# Designing a minibinder against a HicB-like antitoxin

The target is a HicB-like antitoxin domain-containing protein from the Terrabacteria group.

Target sequence: MKLVYPAIFYTADEAFAVVVPDLPGCVSGGATLPEAIAMGEDAASGWVLGELEDGKAAPPASRIEDTHPDPEMGEGFVSLLSLDMDAYAAKYGSKSIRKNLTIPAWLNTFAEKKRQYEP

Starting binder sequence: MLKVKFFLSVFKKQVDFALKFARKLLEKKIRENGYDPEEVEVSVTEIEIFISDDPDPISFTLELEIEKKQ

Predicted starting complex, target first:
């Protein structure tokens, strides 16, 4: 099964953040554009795999011409991600390992009210 | 009550960058749902982390609940 989704690449100093609007909550990025593209495809594939394993269908893709960067998030551009779900499922469907790890610092900050001296 | 789920996949060196960006997305989502980000409490209800055998990307799911303070 092969899928294509439009993705928004937000540029920041020396890095790219990737958002896939048709896949809510799907976020990725990379230090270079080639890395950001590869990681965006990995993140979108993982997102979709999770839905398929829950017995849900992959969401329909929006048209690329209807996909636009949000100015509030910064400068960006739109491209396409190409997913090979059969290849992804074969690689990761049998190797998923879940571990409990320390909650990242930004999540602690979000769970508490913001303070001037955050660390 | 608002529920938000993120799925992130990045190389280890980019985790802090991706989480910072996800925080901006969360604040935007809070405002779009009629909440003030400074008047809500955010609770982490689930974290799942997926680690492959290779030195490859770290993938994780974050589930959050947002409630108005009071």
């Amino acid at each position: 099964m092969k899928l294509v989704y439009p993705a928004i690449f937000y540029t920041a100093d020396e890095a790219f953040a990737v958002v896939v609007p048709d896949l809510p909550g799907c976020v990725s990025g990379g230090a270079t554009l080639p890395e950001a593209i590869a990681m965006g495809e990995d993140a979108a594939s993982g997102w979709v795999l999770g839905e398929l394993e829950d017995g849900k269908a992959a969401p329909p893709a929006s048209r690329i011409e209807d996909t636009h960067p949000d100015p509030e998030m910064g400068e960006g551009f739109v491209s396409l991600l190409s997913l090979d779900m059969d290849a992804y499922a074969a690689k990761y469907g049998s190797k998923s390992i879940r571990k409990n790890l320390t909650i990242p610092a930004w999540l602690n900050t979000f769970a508490e009210k913001k303070r001037q001296y955050e660390p | 009550m608002l529920k938000v789920k993120f799925f992130l996949s990045v190389f280890k060196k980019q985790v802090d960058f991706a989480l910072k960006f996800a925080r901006k997305l969360l604040e935007k989502k809070i405002r779009e749902n009629g909440y003030d980000p400074e008047e809500v409490e955010v609770s982490v209800t689930e974290i799942e982390i997926f680690i492959s055998d290779d030195p490859d990307p770290i993938s994780f799911t974050l589930e959050l609940e947002i409630e108005k303070k009071q």

All structures and outcomes here are computed from models of the binding interface, not measured.

## Round 1: L8M and I51P

Together, L8M and I51P are predicted to be helpful, and this design becomes the incumbent. In the binder's first strand, Met8 rests against target Val27 just as leucine did. Proline at loop position 51 has no amide hydrogen to donate, and the backbone hydrogen bond to target Ile97 disappears, as does one between binder Ile49 and target Lys99. Meanwhile, binder Ser9 and Ser59 gain contacts with target Asp42, and binder Ile47 reaches target Leu107. These gains may outweigh the losses, but neither swap can be credited alone.

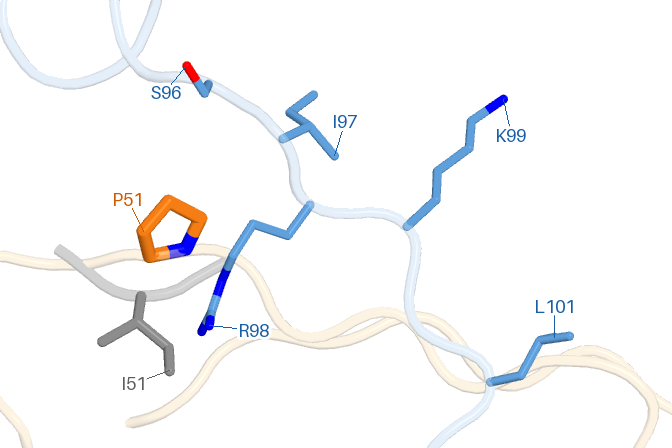
I51P, with the old side chain in gray, the new one in orange, and target residues including Ile97, Arg98 and Lys99 in blue. In every panel, a dashed line is a polar contact in that particular model; a bond that most other predictions lack is treated as absent in the text.

## Round 2: I47E and F60Y

With I47E and F60Y, the design is expected to be a weaker binder, so the incumbent stays. Ile47, in the binder's second strand, lies against target Ile103, Pro104 and Leu107, a nonpolar patch that glutamate abandons. In the third strand, tyrosine loses the contact Phe60 made with target Trp106, and the binder shifts on the target. Added polarity probably suits this greasy surface poorly.

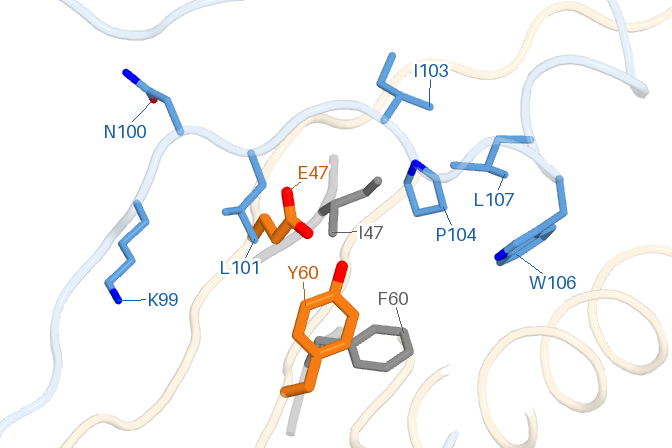
I47E and F60Y near target Ile103, Pro104, Trp106 and Leu107.

## Round 3: L25F, I47T and S59K

The combination of L25F, I47T and S59K is less likely to bind, by the model, and is dropped. Phe25 in the binder's helix keeps target Met73 and adds Val19. Binder Thr47 hydrogen-bonds to the backbone of target Asn100 but gives up Ile103 and Pro104. In the binder's third strand, Lys59 turns a hydrogen bond with target Asp42 into a salt bridge. The new polar links may not repay the lost nonpolar contact, though the swaps cannot be separated.

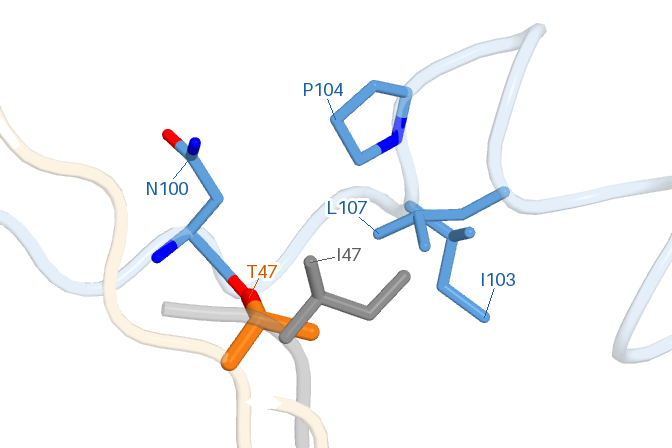
I47T beside target Asn100, Ile103, Pro104 and Leu107.

## Round 4: F21L and S59R

Swapping in F21L and S59R is predicted to be harmful, and neither is kept. From the binder's helix, Phe21 spans target Tyr10, Ala17, Val19 and Met73; leucine picks up Val27 but loses the aromatic partner Tyr10. Binder Arg59 forms a salt bridge with target Asp42 and a hydrogen bond with Tyr92. The cost could lie in the missing ring, in a long cation at position 59, or in both.

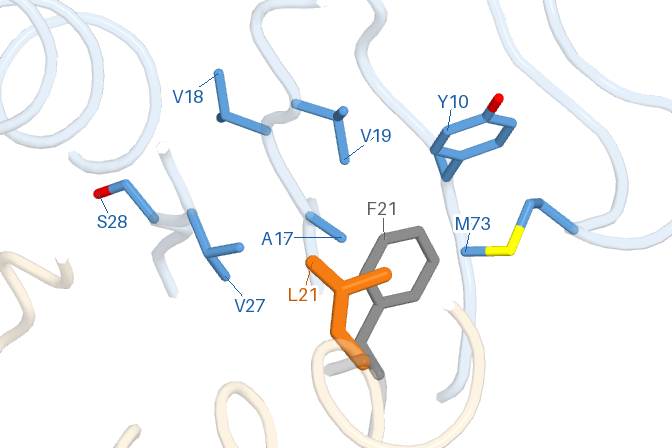
F21L among target Tyr10, Ala17, Val19, Val27 and Met73.

## Round 5: S9K and T45L

S9K and T45L yield what is expected to be a weaker binder, leaving the incumbent in place. Ser9, in the binder's first strand, sits against target Asp42 and Ala43 and hydrogen-bonds to the aspartate. Lysine makes a salt bridge there instead, while binder Ser59 loses its own bond to that carboxylate. Leu45 in the binder's second strand only grazes the target, so a plausible reading is that position 9 prefers a small hydroxyl to a long charged chain.

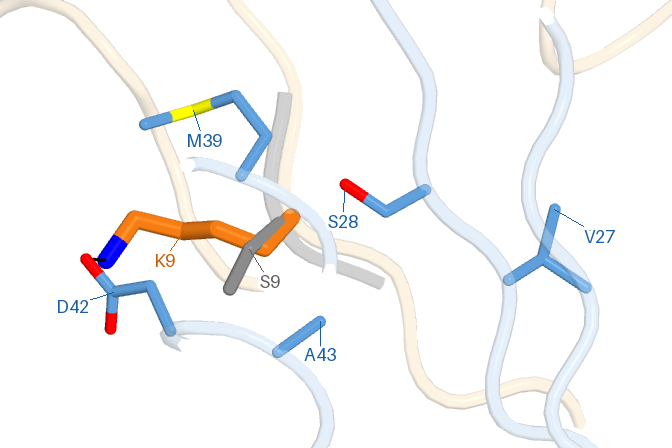
S9K with target Val27, Ser28, Asp42 and Ala43.

## Round 6: R23Y and S52R

R23Y and S52R make the design more likely to bind, by the model, and both are carried forward. In the binder's helix, Arg23 held a positive charge close to target Lys114; tyrosine removes that pairing while making little contact itself. Arg52 extends from a binder loop to form a salt bridge with target Asp42, which loses its hydrogen bond to binder Ser59. Relieved repulsion and new attraction are both reasonable explanations.

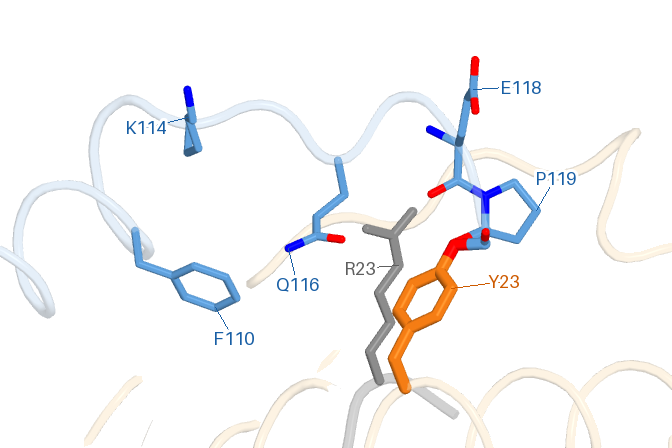
R23Y near target Phe110, Lys114 and Gln116.

## Round 7: A18L, I47V and K69R

The design carrying A18L, I47V and K69R is expected to be a stronger binder and takes over as the incumbent. Ala18 in the binder's helix had no lasting contact, whereas leucine reaches target Val27 and Ser28. Binder Ile47 had slipped out of steady contact in the previous incumbent, and valine now meets target Leu107. Position 69, near the binder's end, stays out of the interface. Binder Leu19 and Phe21 also gain target Phe110 and Val27, respectively, so fuller hydrophobic packing probably underlies the joint benefit.

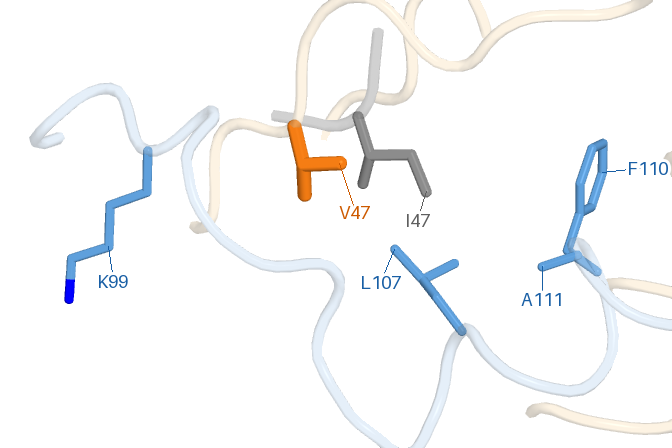
I47V with target Leu107, Phe110 and Ala111.

## Round 8: P37V, S43V and P57V

P37V, S43V and P57V are predicted to be harmless but bring no gain, so the incumbent stands. Binder positions 37, in a loop, and 43, in the second strand, have no stable partner before or after. At loop position 57, valine leans on target Met39 as proline did, suggesting that either small nonpolar side chain serves. Elsewhere, new contacts with target Lys99 come alongside lost packing by binder Leu62.

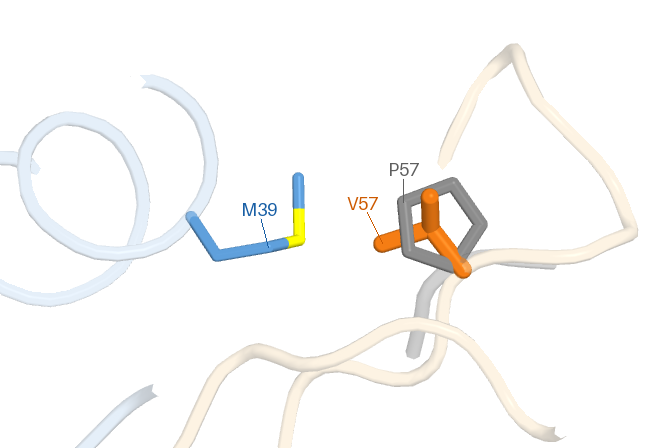
P57V next to target Met39.

## Round 9: P37V and V42I

With P37V and V42I, binding is about as likely as before, by the model, and the swaps are not adopted. Binder Val37 merely brushes target Lys114. In the second strand, Ile42 lies against that same lysine as valine did, so its extra carbon finds no new partner. Binder Val47 and Ile49 gain backbone hydrogen bonds to target Asn100 and Arg98, without evident benefit.

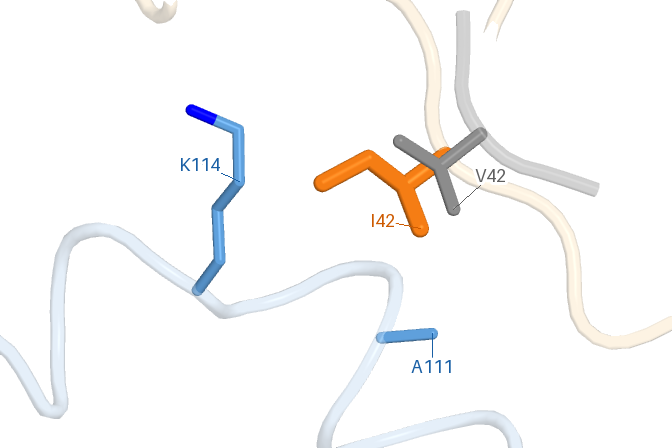
V42I beside target Ala111 and Lys114.

## Round 10: K5F and F60S

The pair K5F and F60S is predicted to be harmful and is set aside. Position 5 in the binder's first strand only skims the target, whether lysine or phenylalanine. Serine at position 60 gives up most of the contact that the phenyl ring made with target Trp106, and binder Met8 switches from target Val27 to that tryptophan. As in round 2, losing Phe60's packing is a likely cost, although neither round isolates it.

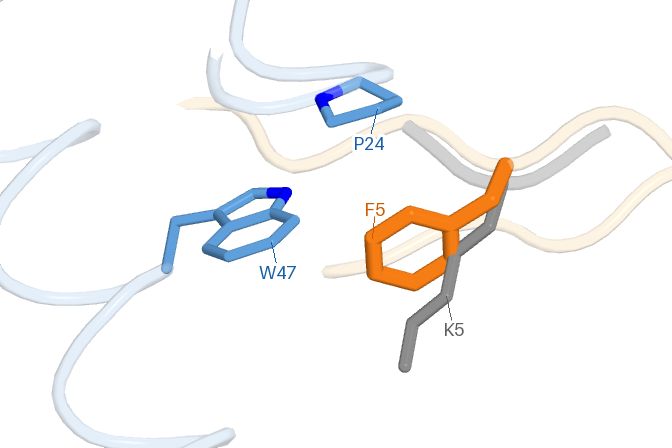
K5F near target Pro24 and Trp47.

## Round 11: F11K and P51I

F11K and P51I leave the expected binding strength about level, and the incumbent is retained. In the loop after the binder's first strand, Lys11 keeps phenylalanine's contact with target Glu35 but not with Met39. Restoring binder Ile51 trades proline's contact with target Ser96 for packing on Ile97 and Lys99 and the original backbone hydrogen bond. Unless the swaps offset each other, proline is not essential here.

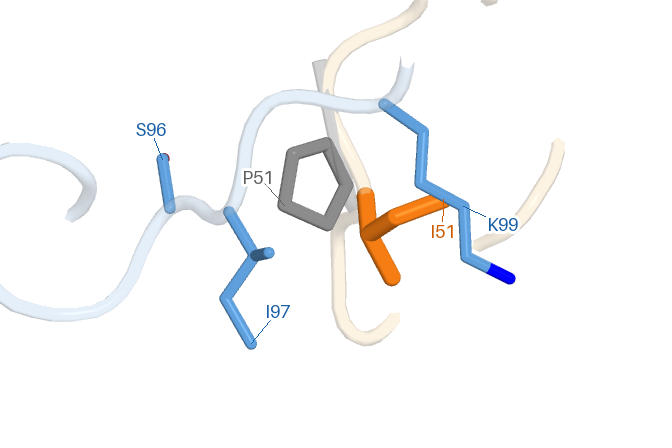
P51I alongside target Ser96, Ile97 and Lys99.

## Round 12: L18H, T45S and P51Y

After L18H, T45S and P51Y, the design is less likely to bind, by the model, and is discarded. Binder His18 touches target Gly29 in place of Val27 and Ser28, and binder Ser9 loses some contact with target Asp42 and Ala43. Binder Tyr51 exchanges target Ser96 for Tyr92 and Lys95, while position 45 remains unengaged. A polar imidazole is probably a poor substitute for leucine against valine, though the tyrosine may share the blame.

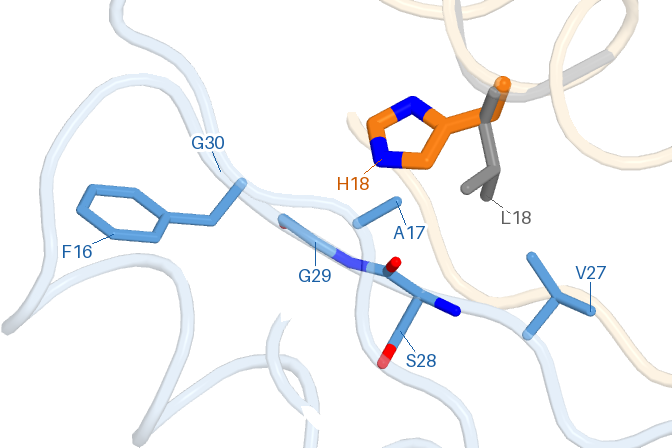
L18H with target Val27, Ser28 and Gly29.

## Round 13: L26A and E46F

L26A with E46F is expected to give a weaker binder, so the incumbent holds. Neither leucine nor alanine at helix position 26 steadily touches the target, and phenylalanine in the second strand loses only Glu46's faint contact with target Asn100. Direct contacts do not explain the result. An indirect effect is possible, since binder Ser9 and Arg52 lose hydrogen bonds to target Ala43 and Tyr88.

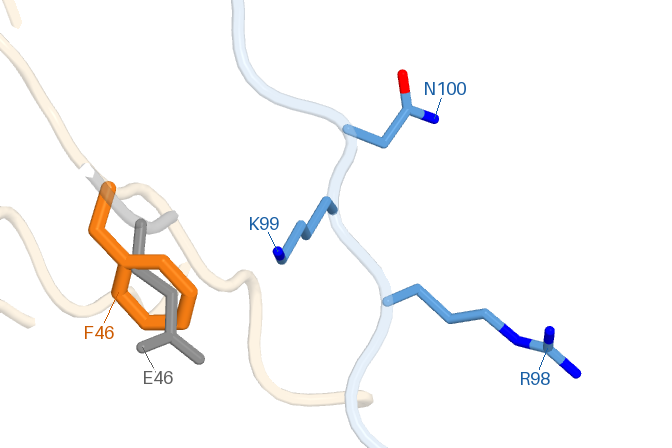
E46F near target Arg98, Lys99 and Asn100.

## Round 14: E46G and E48K

The swaps E46G and E48K are predicted to be harmless, with no advantage to displace the incumbent. Both glutamates of the binder's second strand make only glancing contact with the target stretch from Ile97 to Asn100, and their replacements make none that lasts. Despite the nearby target Arg98 and Lys99, these negative charges appear to contribute little.

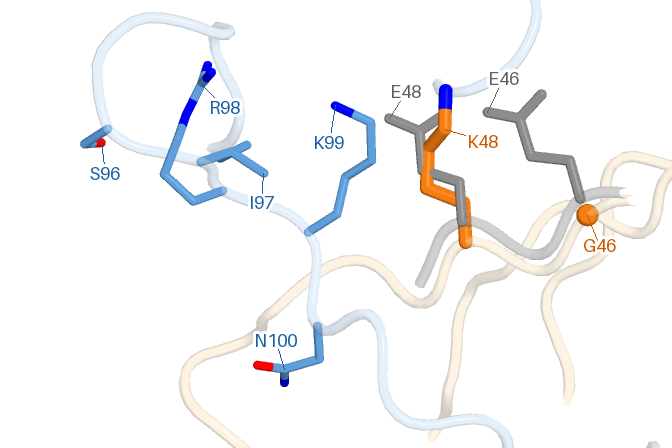
E46G and E48K opposite target Ile97, Arg98, Lys99 and Asn100.

## Round 15: L18H, E41H and S43T

Combining L18H, E41H and S43T makes the design far less likely to bind, by the model, and none is kept. In the binder's previously unengaged strand positions, His41 meets target Glu112 and Thr43 grazes Ala111. Binder His18 again leaves target Val27 and Ser28 for Gly29, with the same losses between binder Ser9 and target Asp42 and Ala43. The repetition points toward L18H, but the contacts do not show why this setback is larger.

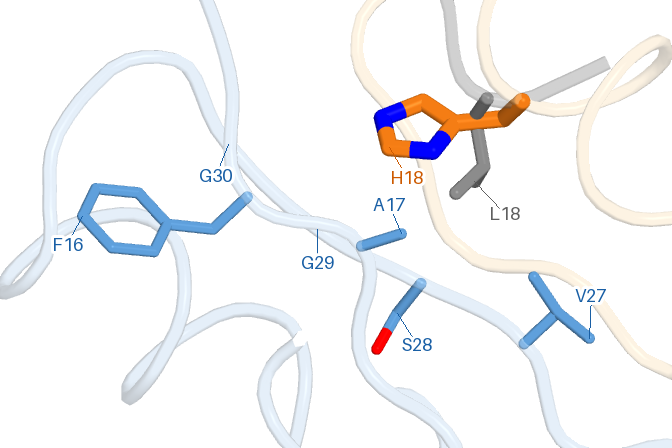
L18H among target Phe16, Val27, Ser28 and Gly29.

## Round 16: Y23R and E46G

With Y23R and E46G, the design is expected to bind about as well as the incumbent, which stays. Binder Tyr23 by now lies against target Phe110, Lys114 and Tyr117, whereas arginine retains only a light touch on Phe110. Gly46 again drops a marginal contact with target Asn100. Tolerance of this reversal hints that S52R mattered more in round 6, although the surrounding sequence has since changed.

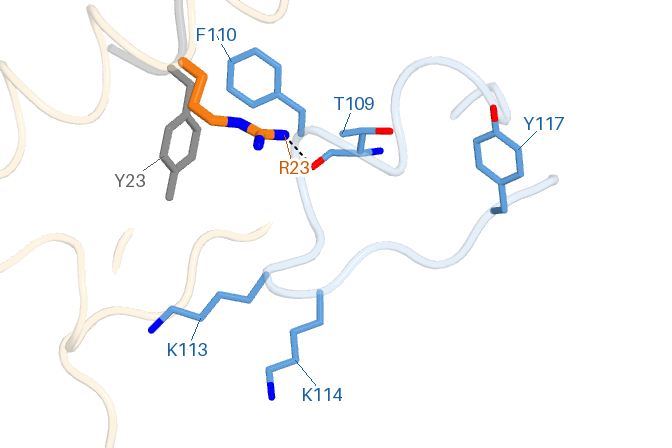
Y23R near target Phe110, Lys114 and Tyr117.

## The resulting design

The best design is the incumbent from round 7, carrying L8M, A18L, R23Y, I47V, I51P, S52R and K69R. It is expected to be a far stronger binder than the starting design, and its interface is predicted with confidence.

Final binder sequence: MLKVKFFMSVFKKQVDFLLKFAYKLLEKKIRENGYDPEEVEVSVTEVEIFPRDDPDPISFTLELEIEKRQ

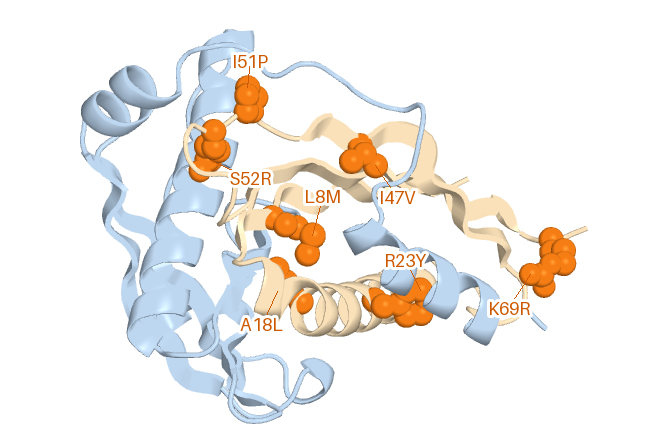
The whole final complex, with the target in pale blue, the binder in pale orange and side chains that differ from the start as orange spheres.

## What this target wants from a binder

The predictions favor a paired strand surrounded by hydrophobic packing. Binder Phe7 makes backbone hydrogen bonds with target Gly25 and Val27, and its ring meets Ala43, Gly46 and Trp47. Binder Phe6, Met8, Leu18, Phe21 and Leu25 cluster on target Val27, while binder Phe17 covers target Ala12 and Ala15 through Ala17. The swaps best support an aliphatic side chain at 18 and, more tentatively, an aromatic ring at 21.

A second nonpolar surface, target Trp106, Leu107 and Phe110, receives binder Val15, Leu19, Val47, Ile58, Phe60, Leu62 and Leu64. Here the favored designs have a nonpolar branched residue at 47 and phenylalanine at 60. Around target Asp42, they pair a small hydrogen-bonding Ser9 with Arg52 from the binder's loop.

The models argue against histidine at 18, polar replacements at 47 or 60, and long cations at 9 or 59, even when these form salt bridges. Positions 23, 37, 48 and 57 appear more forgiving, but the L26A and E46F pair shows that scant contact does not guarantee a safe swap. Because every round combines swaps, each single-position preference remains an inference.